How does a binder cover an oily patch when long, positively charged side chains stand right beside it? Hydrophobic groups favor burial, while arginine and lysine need water or a polar partner at their tips. That is the problem posed by this mostly helical site on an anti-anti-sigma factor from an unclassified Prevotella. Nothing here is measured: the structures and the effects on binding are all computed.

Here is the target: MENDFTIRLEGTTLYIYLGYELTSQNAPELQEALQQYRSQNITKMVFDATDLVYISSLGLRVVTYTYRKFGNSPKIEFVNCDKKIHEIFEITGFTNLINFVEDKARKEQSGVTDIKLQRKLNQLHQQQIDYFAANNDVVMYQMKLGQEDDD

And here is our starting minibinder, 85 residues long: MVRTTLYFKTKKHRNFLLKLVKLYAIIFNDYDGDDDDDDGGGLMYITYKVGDDYIRVYFYSDDEDENKHIASFFTNAFEKYVSSQ

The predicted pose of the binder on its target:
Amino acid sequence: MENDFTIRLEGTTLYIYLGYELTSQNAPELQEALQQYRSQNITKMVFDATDLVYISSLGLRVVTYTYRKFGNSPKIEFVNCDKKIHEIFEITGFTNLINFVEDKARKEQSGVTDIKLQRKLNQLHQQQIDYFAANNDVVMYQMKLGQEDDD
Amino acid sequence: MVRTTLYFKTKKHRNFLLKLVKLYAIIFNDYDGDDDDDDGGGLMYITYKVGDDYIRVYFYSDDEDENKHIASFFTNAFEKYVSSQ
């Protein structure tokens, strides 16, 4: 079951609800939406990951790159991040960039009642997206490899 | 531009390092179709060269502090992986 992201601005803090998945398809849409706030004085970005069960490479791009486009490099906070997603940030070297927090009251309000079923549904959806993205990424990546030492 | 060279002693470490640099390219590179009117952080392009016992990575952007920060994230991730083996 796909759930769309939402963004609200409160003071100088952006609050981003990530829904159930941040995929190669919807991550560019989130990045574009966030870029529209870069002219404003944003000091903190709070990603509500309470329901998040999947993040793609382009989802990582949104989290790690998009904040660089804001003038003050806002602080990044992830709320209720799943352990496996936290491990992705750890393996890729970005955990020092992100403040991971727990909010038990918010977790009790989660719409995810059977996380195993949600993960199975997301896995099936991701197989279709990963096939498409991998074929496009492989072609684009192979073309970029021909430029590996262009200094 | 920041250049960093990471040396490996095993095929397993080489394979992880190669996967890591490819992921960083996906995460940070600006591609055709990306918004090139983004004046804030500038455009970034990561390239690399694979040697017999090293991978050399180049972080191209006009923000040298960002180049250094991203290179340090990359280096620390590899070093942590190696130390955990």
């Amino acid at each position: 079951m796909e759930n769309d992201f939402t963004i609200r601005l409160e003071g100088t803090t952006l609050y981003i609800y990530l829904g159930y998945e941040l995929t190669s398809q919807n991550a560019p849409e989130l990045q574009e939406a966030l870029q529209q706030y870069r002219s404003q004085n944003i000091t903190k970005m709070v990603f509500d990951a309470t329901d998040l069960v999947y993040i793609s490479s382009l989802g990582l791009r949104v989290v790690t790159y998009t904040y660089r486009k804001f003038g003050n490099s806002p602080k990044i906070e992830f709320v209720n991040c799943d352990k496996k997603i936290h491990e992705i940030f750890e393996i890729t070297g970005f955990t020092n960039l992100i403040n991971f927090v727990e909010d038990k009251a918010r977790k009790e309000q989660s719409g995810v009642t059977d996380i195993k079923l949600q993960r199975k549904l997301n896995q099936l959806h991701q197989q279709q997206i990963d096939y498409f993205a991998a074929n496009n990424d492989v072609v684009m990546y192979q073309m970029k490899l021909g430029q590996e030492d262009d200094d | 531009m920041v250049r960093t060279t990471l040396y490996f002693k095993t095929k397993k470490h080489r394979n992880f390092l190669l996967k890591l640099v490819k992921l960083y390219a996906i995460i940070f590179n600006d591609y055709d179709g990306d918004d090139d009117d983004d004046d804030g952080g500038g455009l970034m392009y990561i390239t690399y060269k694979v040697g017999d016992d090293y991978i050399r990575v180049y972080f191209y952007s006009d923000d040298e502090d960002e180049n250094k920060h991203i290179a340090s994230f990359f280096t620390n991730a590899f070093e942590k992986y190696v130390s955990s083996q």

The binder's first helix lays Phe16, Leu23, Tyr24, Ile27 and Phe28 across a target surface that includes Leu60, Thr64, Ile91, Thr92 and Phe94. An acidic loop pairs with the target's Arg61, and the second helix meets its Arg68. We compare each mutant with the parent, meaning the best design so far.

We begin with K22V, on the binder's first helix, where the lysine has no lasting contact with the target. We try it, and predicted binding drops. The valine only grazes the target's Val138, the binder shifts, and its Asp34 loses a salt bridge to the target's Arg61. Lysine may simply suit this position better than a hydrophobic residue does.

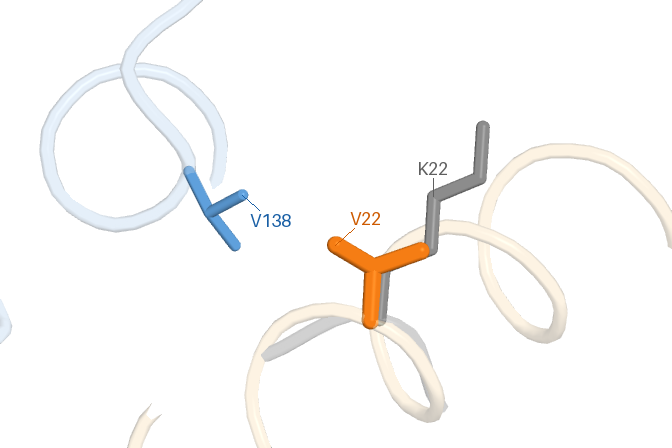
K22V near the target's Val138, with the old binder laid onto the new pose, the old side chain gray, the new one orange and the target blue. Each close-up shows one of several predicted models, with close polar atoms joined by dashes; the text counts only contacts that most of the models share.

D30L replaces a binder loop aspartate that forms a salt bridge with the target's Arg61. If we introduce it, what we see is looser modelled binding. Leucine finds no stable partner and the pose moves, costing the binder its links from Ile26 and Asp34 to the target's Arg61, and from Gly42 to the target's Lys69. The charge probably helps anchor the loop.

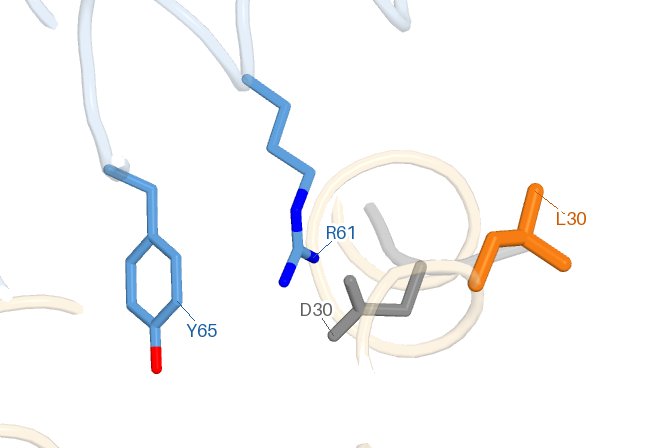
D30L with the target's Arg61 and Tyr65.

In L20I, we edit a first-helix leucine that brushes the target's Ile91 and Thr92. Here's my read on the prediction: probably a loss in affinity. The mutant cannot be placed reliably, so we have no new contacts to inspect. Isoleucine branches closer to the backbone, which may fit this helix less well.

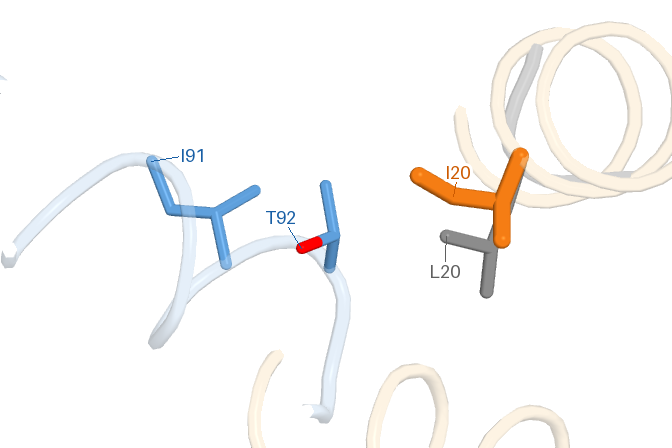
L20I laid onto the parent's pose, beside the target's Ile91 and Thr92.

A77F takes us to the second helix, where alanine lightly touches the target's Ile91, Thr92 and Gly93. Due to this edit, the predicted interaction is badly undermined. No trustworthy pose emerges. I suspect that a phenyl ring needs more room than this close approach allows.

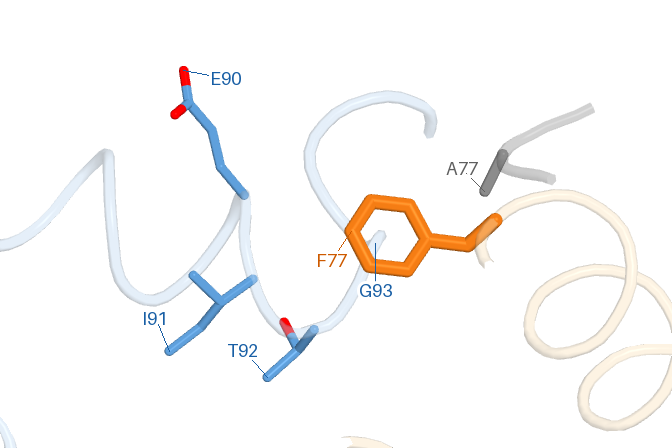
A77F with the target's Glu90, Ile91, Thr92 and Gly93.

Back in the binder's loop, D38W replaces an aspartate with no regular partner on the target. We try the tryptophan, and binding drops, per the model. Its placement is uncertain, and the contacts do not explain the loss.

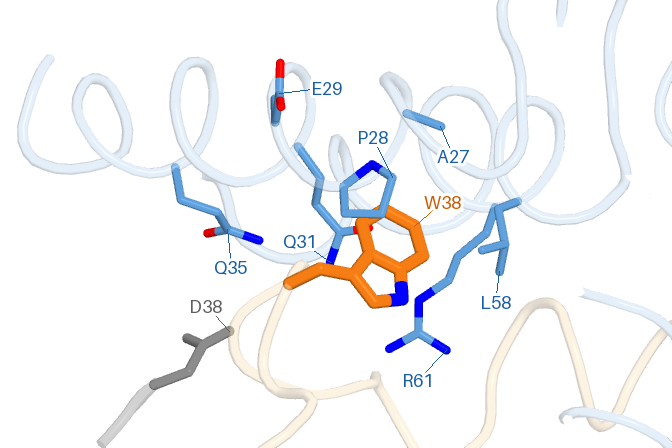
D38W laid onto the parent's pose, with target residues including Gln31, Leu58 and Arg61.

K22Y puts an aromatic ring in place of that unengaged first-helix lysine. If we introduce it, we can expect looser binding. The complex has no dependable arrangement, so I can only suggest that the lysine's charge or flexibility is useful.

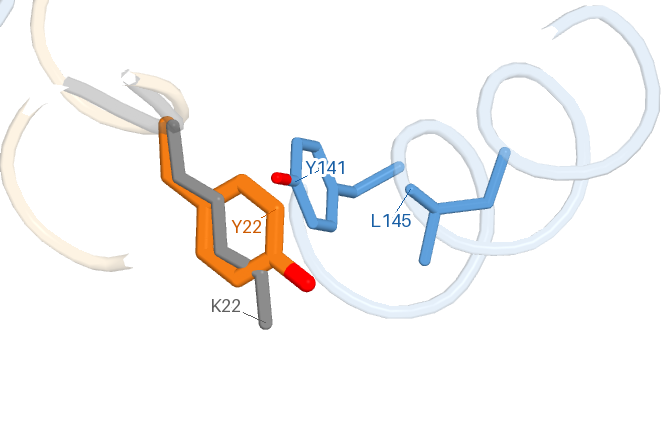
K22Y laid onto the parent's pose, near the target's Tyr141 and Leu145.

K22L swaps the same free lysine for leucine. My read on this one is a probable loss in predicted affinity. Leucine does settle against the target's Val139, but the binder moves: its Asp30 and Asp34 let go of the target's Arg61, and its Gly42 of the target's Lys69. Valine, tyrosine and leucine differ in shape, yet all remove a positive charge, which may be the common cause.

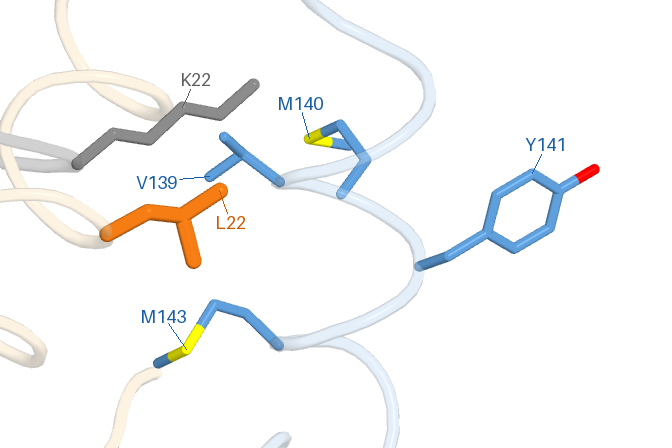
K22L with the target's Val139, Met140, Tyr141 and Met143.

Now consider F28L. This first-helix phenylalanine rests against the target's Thr64, Arg68 and Phe94. With leucine there, the modelled interaction is undermined, and the binder's position becomes unclear. A broad, flat ring can lie against both an arginine and another ring, and leucine probably cannot cover the same ground.

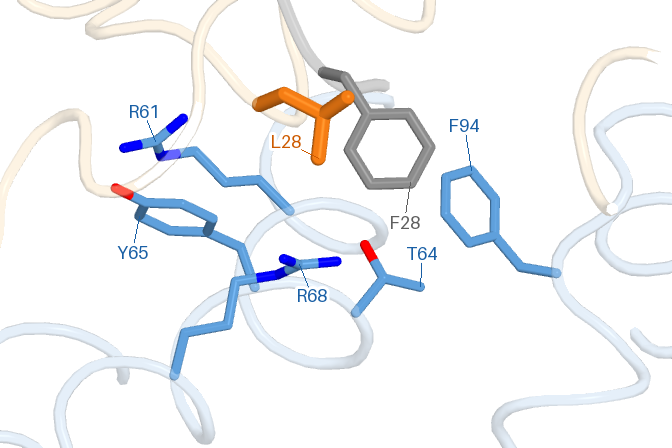
F28L among the target's Arg61, Thr64, Tyr65, Arg68 and Phe94.

Nearby, I26R changes a binder residue whose backbone hydrogen-bonds to the target's Arg61. We try arginine, and computed binding falls sharply. There is no reliable structure to consult, but bringing a positive charge so near the target's own arginine is a plausible cost.

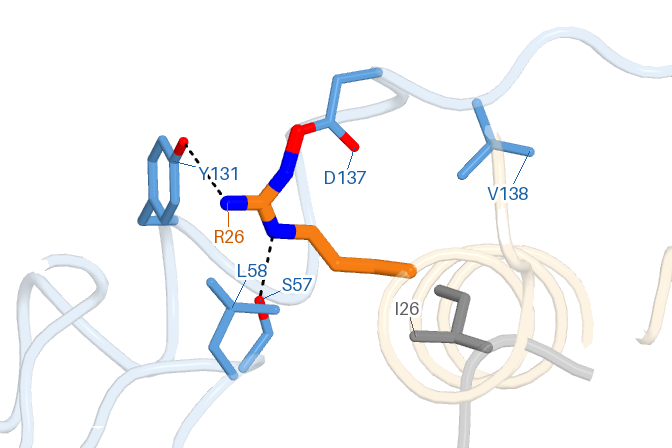
I26R with the target's Ser57, Leu58, Tyr131, Asp137 and Val138.

E66Q neutralizes a second-helix glutamate that lies against the target's Arg68 and forms a salt bridge with it. If we introduce the amide, what we see is tighter predicted binding. Glutamine keeps the packing and hydrogen-bonds to that arginine's backbone, while the pose shifts and the binder's Ile70 meets the target's Tyr67. An amide can donate a hydrogen bond, as a carboxylate cannot, and that may permit a better seating. This mutant becomes the parent.

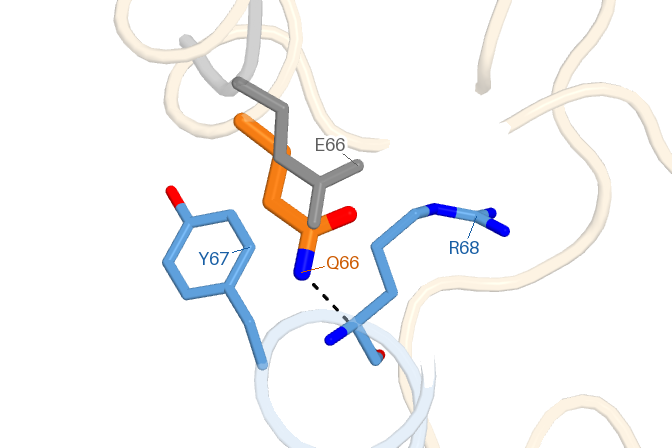
E66Q beside the target's Tyr67 and Arg68.

On that background, A77L revisits the alanine that skims the target's Ile91, Thr92 and Gly93. Here's my read of the model: probably a large loss in affinity. As with phenylalanine, no clear pose is found. An aliphatic and an aromatic replacement fare alike, which points toward size as the trouble.

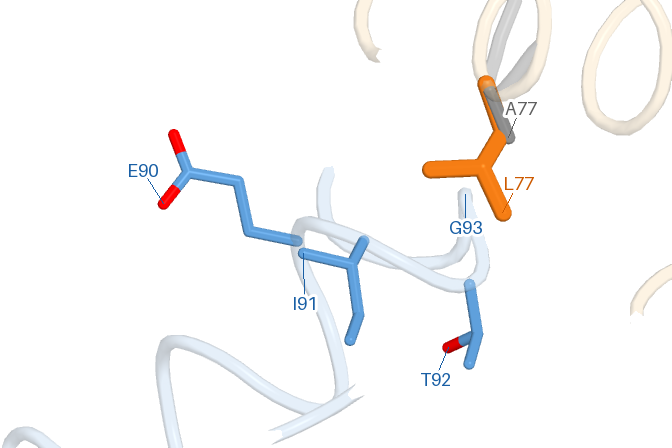
A77L laid onto the parent's pose, by the target's Glu90, Ile91, Thr92 and Gly93.

I27V trims one carbon from a first-helix residue that sits against the target's Leu60, Thr64 and Phe94, with backbone hydrogen bonds to its Arg61 and Thr64. Due to this edit, the computed interaction is reinforced. Valine keeps those packing partners and the bond to Thr64, and now meets Arg61 through packing. The binder's Leu20 and Leu23 gain contact with the target's Thr92 and Leu60, respectively, and its Gln66 switches from the backbone of the target's Arg68 to that of Tyr67.

There are costs: the binder's Asp30 parts from the target's Arg61, and its Phe73 from the target's Phe94. Still, the smaller side chain seems to let the helix nestle closer. We carry I27V forward with E66Q.

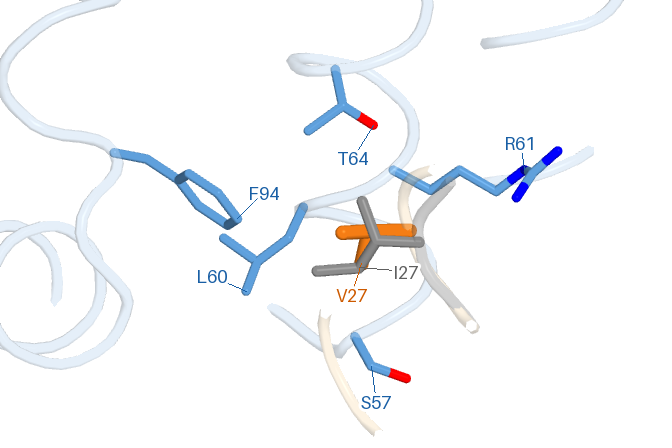
I27V among the target's Ser57, Leu60, Arg61, Thr64 and Phe94.

L43R alters a loop leucine in glancing contact with the target's Arg68. We try it, and binding holds about steady, per the model. The new arginine makes equally slight contact, presumably too peripheral for its charge to matter. The parent stays as it is.

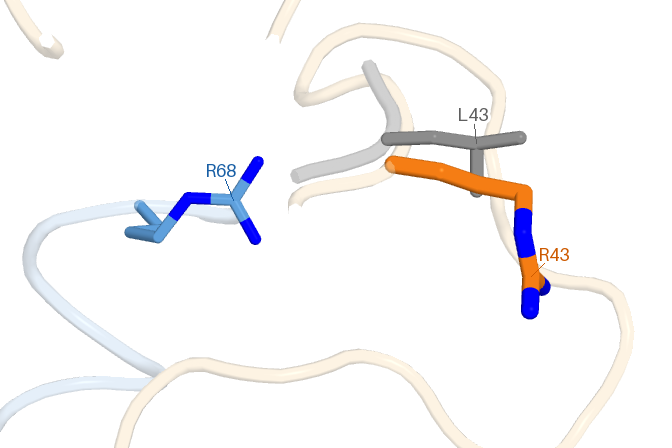
L43R beside the target's Arg68.

N15D adds a negative charge on the first helix, where asparagine makes no sustained target contact. If we introduce it, we see much looser modelled binding. The aspartate has no steady partner either, yet the pose changes. Direct contacts leave this result unexplained.

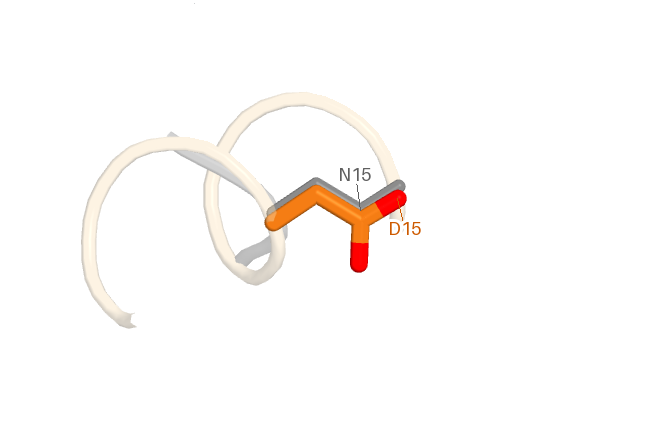
N15D with the old binder laid onto the new pose and no target residue close enough to draw.

Q66S shortens the binder glutamine that now packs against and hydrogen-bonds with the target's Tyr67 and Arg68. My read is probably a steep loss in predicted affinity. Serine scarcely reaches Arg68, and the binder shifts. So removing glutamate's charge is apparently not enough, and this position seems to need glutamine's length too.

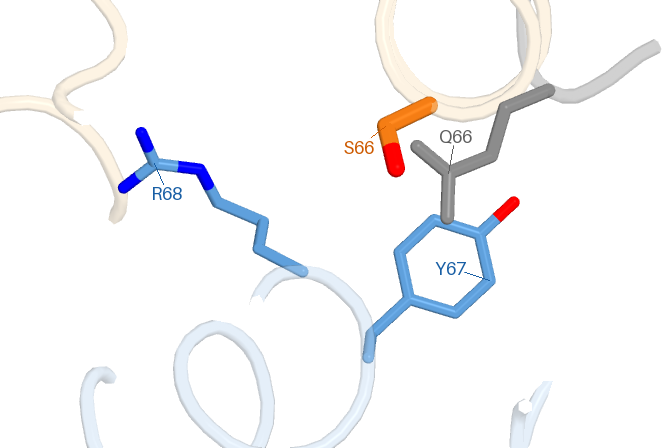
Q66S with the target's Tyr67 and Arg68.

Farther along the second helix, K80Y replaces a lysine that just reaches the target's Glu90. Due to the swap, the expected interaction is severely undermined, with no convincing pose. Lost attraction to the glutamate or the ring's bulk could contribute, though so faint a contact hardly accounts for so large an effect.

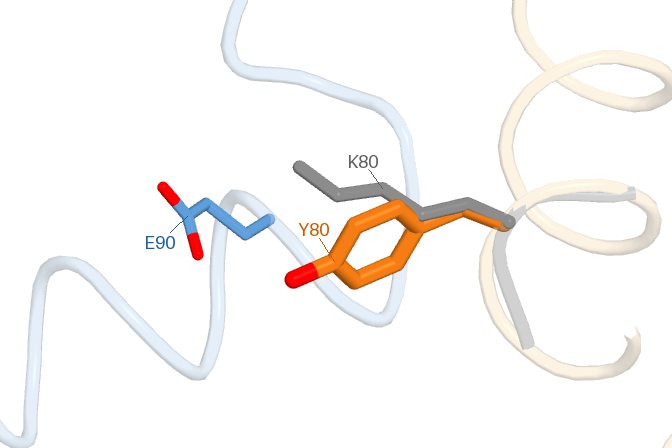
K80Y laid onto the parent's pose, near the target's Glu90.

K19A cuts back a first-helix lysine that grazes the target's Val139, Gln142 and Met143. We try alanine, and predicted binding rises. Its methyl group sits against the target's Gln142. The binder's Ile26 now packs against the target's Val139, while its Lys12 touches the target's Gly146 and its Tyr81 hydrogen-bonds to that glycine's backbone. In exchange, the binder's Phe16 leaves the target's Ile91, and its His69 loses a hydrogen bond to the target's Tyr67. Removing a long, charged side chain likely lets these helices approach each other. We keep the edit.

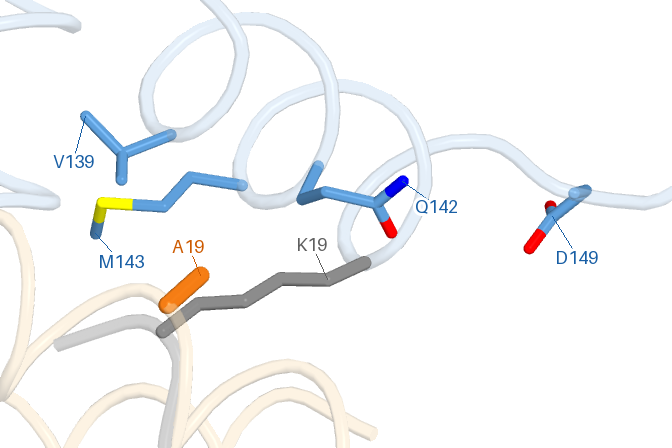
K19A with the target's Val139, Gln142, Met143 and Asp149.

The best design overall therefore carries E66Q, I27V and K19A, and is predicted to bind far better than the start, with a confidently modelled interface.

Here is its sequence: MVRTTLYFKTKKHRNFLLALVKLYAIVFNDYDGDDDDDDGGGLMYITYKVGDDYIRVYFYSDDEDQNKHIASFFTNAFEKYVSSQ

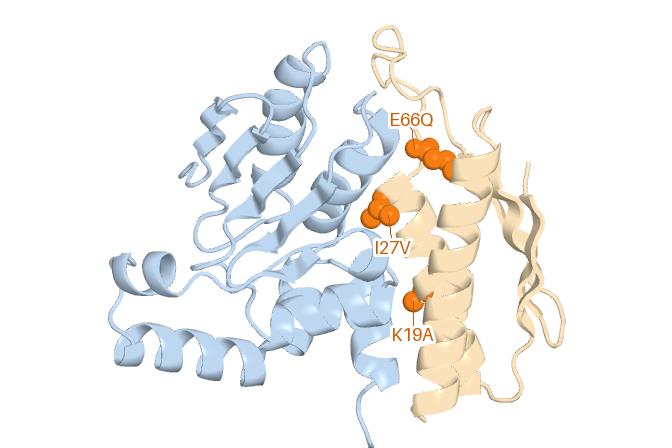
The whole final complex, with the target pale blue, the binder pale orange and the side chains that differ from the start as orange spheres.

So what does this target want? The predictions favor a hydrophobic face on the binder's first helix, with Leu20, Leu23, Tyr24, a compact Val27 and an aromatic Phe28 covering the target's Leu60, Thr64, Thr92 and Phe94. Alongside them, the binder's Phe16, a small Ala19 and Ile26 meet the target helix bearing Val139, Gln142 and Met143. At the target's Tyr67 and Arg68, they favor a long, neutral hydrogen-bonding side chain, the binder's Gln66, supported by its Ile70. An acidic binder Asp30 answers the positive rim, pairing in the final model with the target's Arg68 and Lys69.

On the binder, the predictions argue against bulk at Ala77, arginine at Ile26, isoleucine at Leu20, and smaller side chains at Phe28 or Gln66. They also favor keeping Asn15 neutral and leaving Lys22, Asp38 and Lys80 charged, because a residue that makes little contact with the target is not necessarily free to change.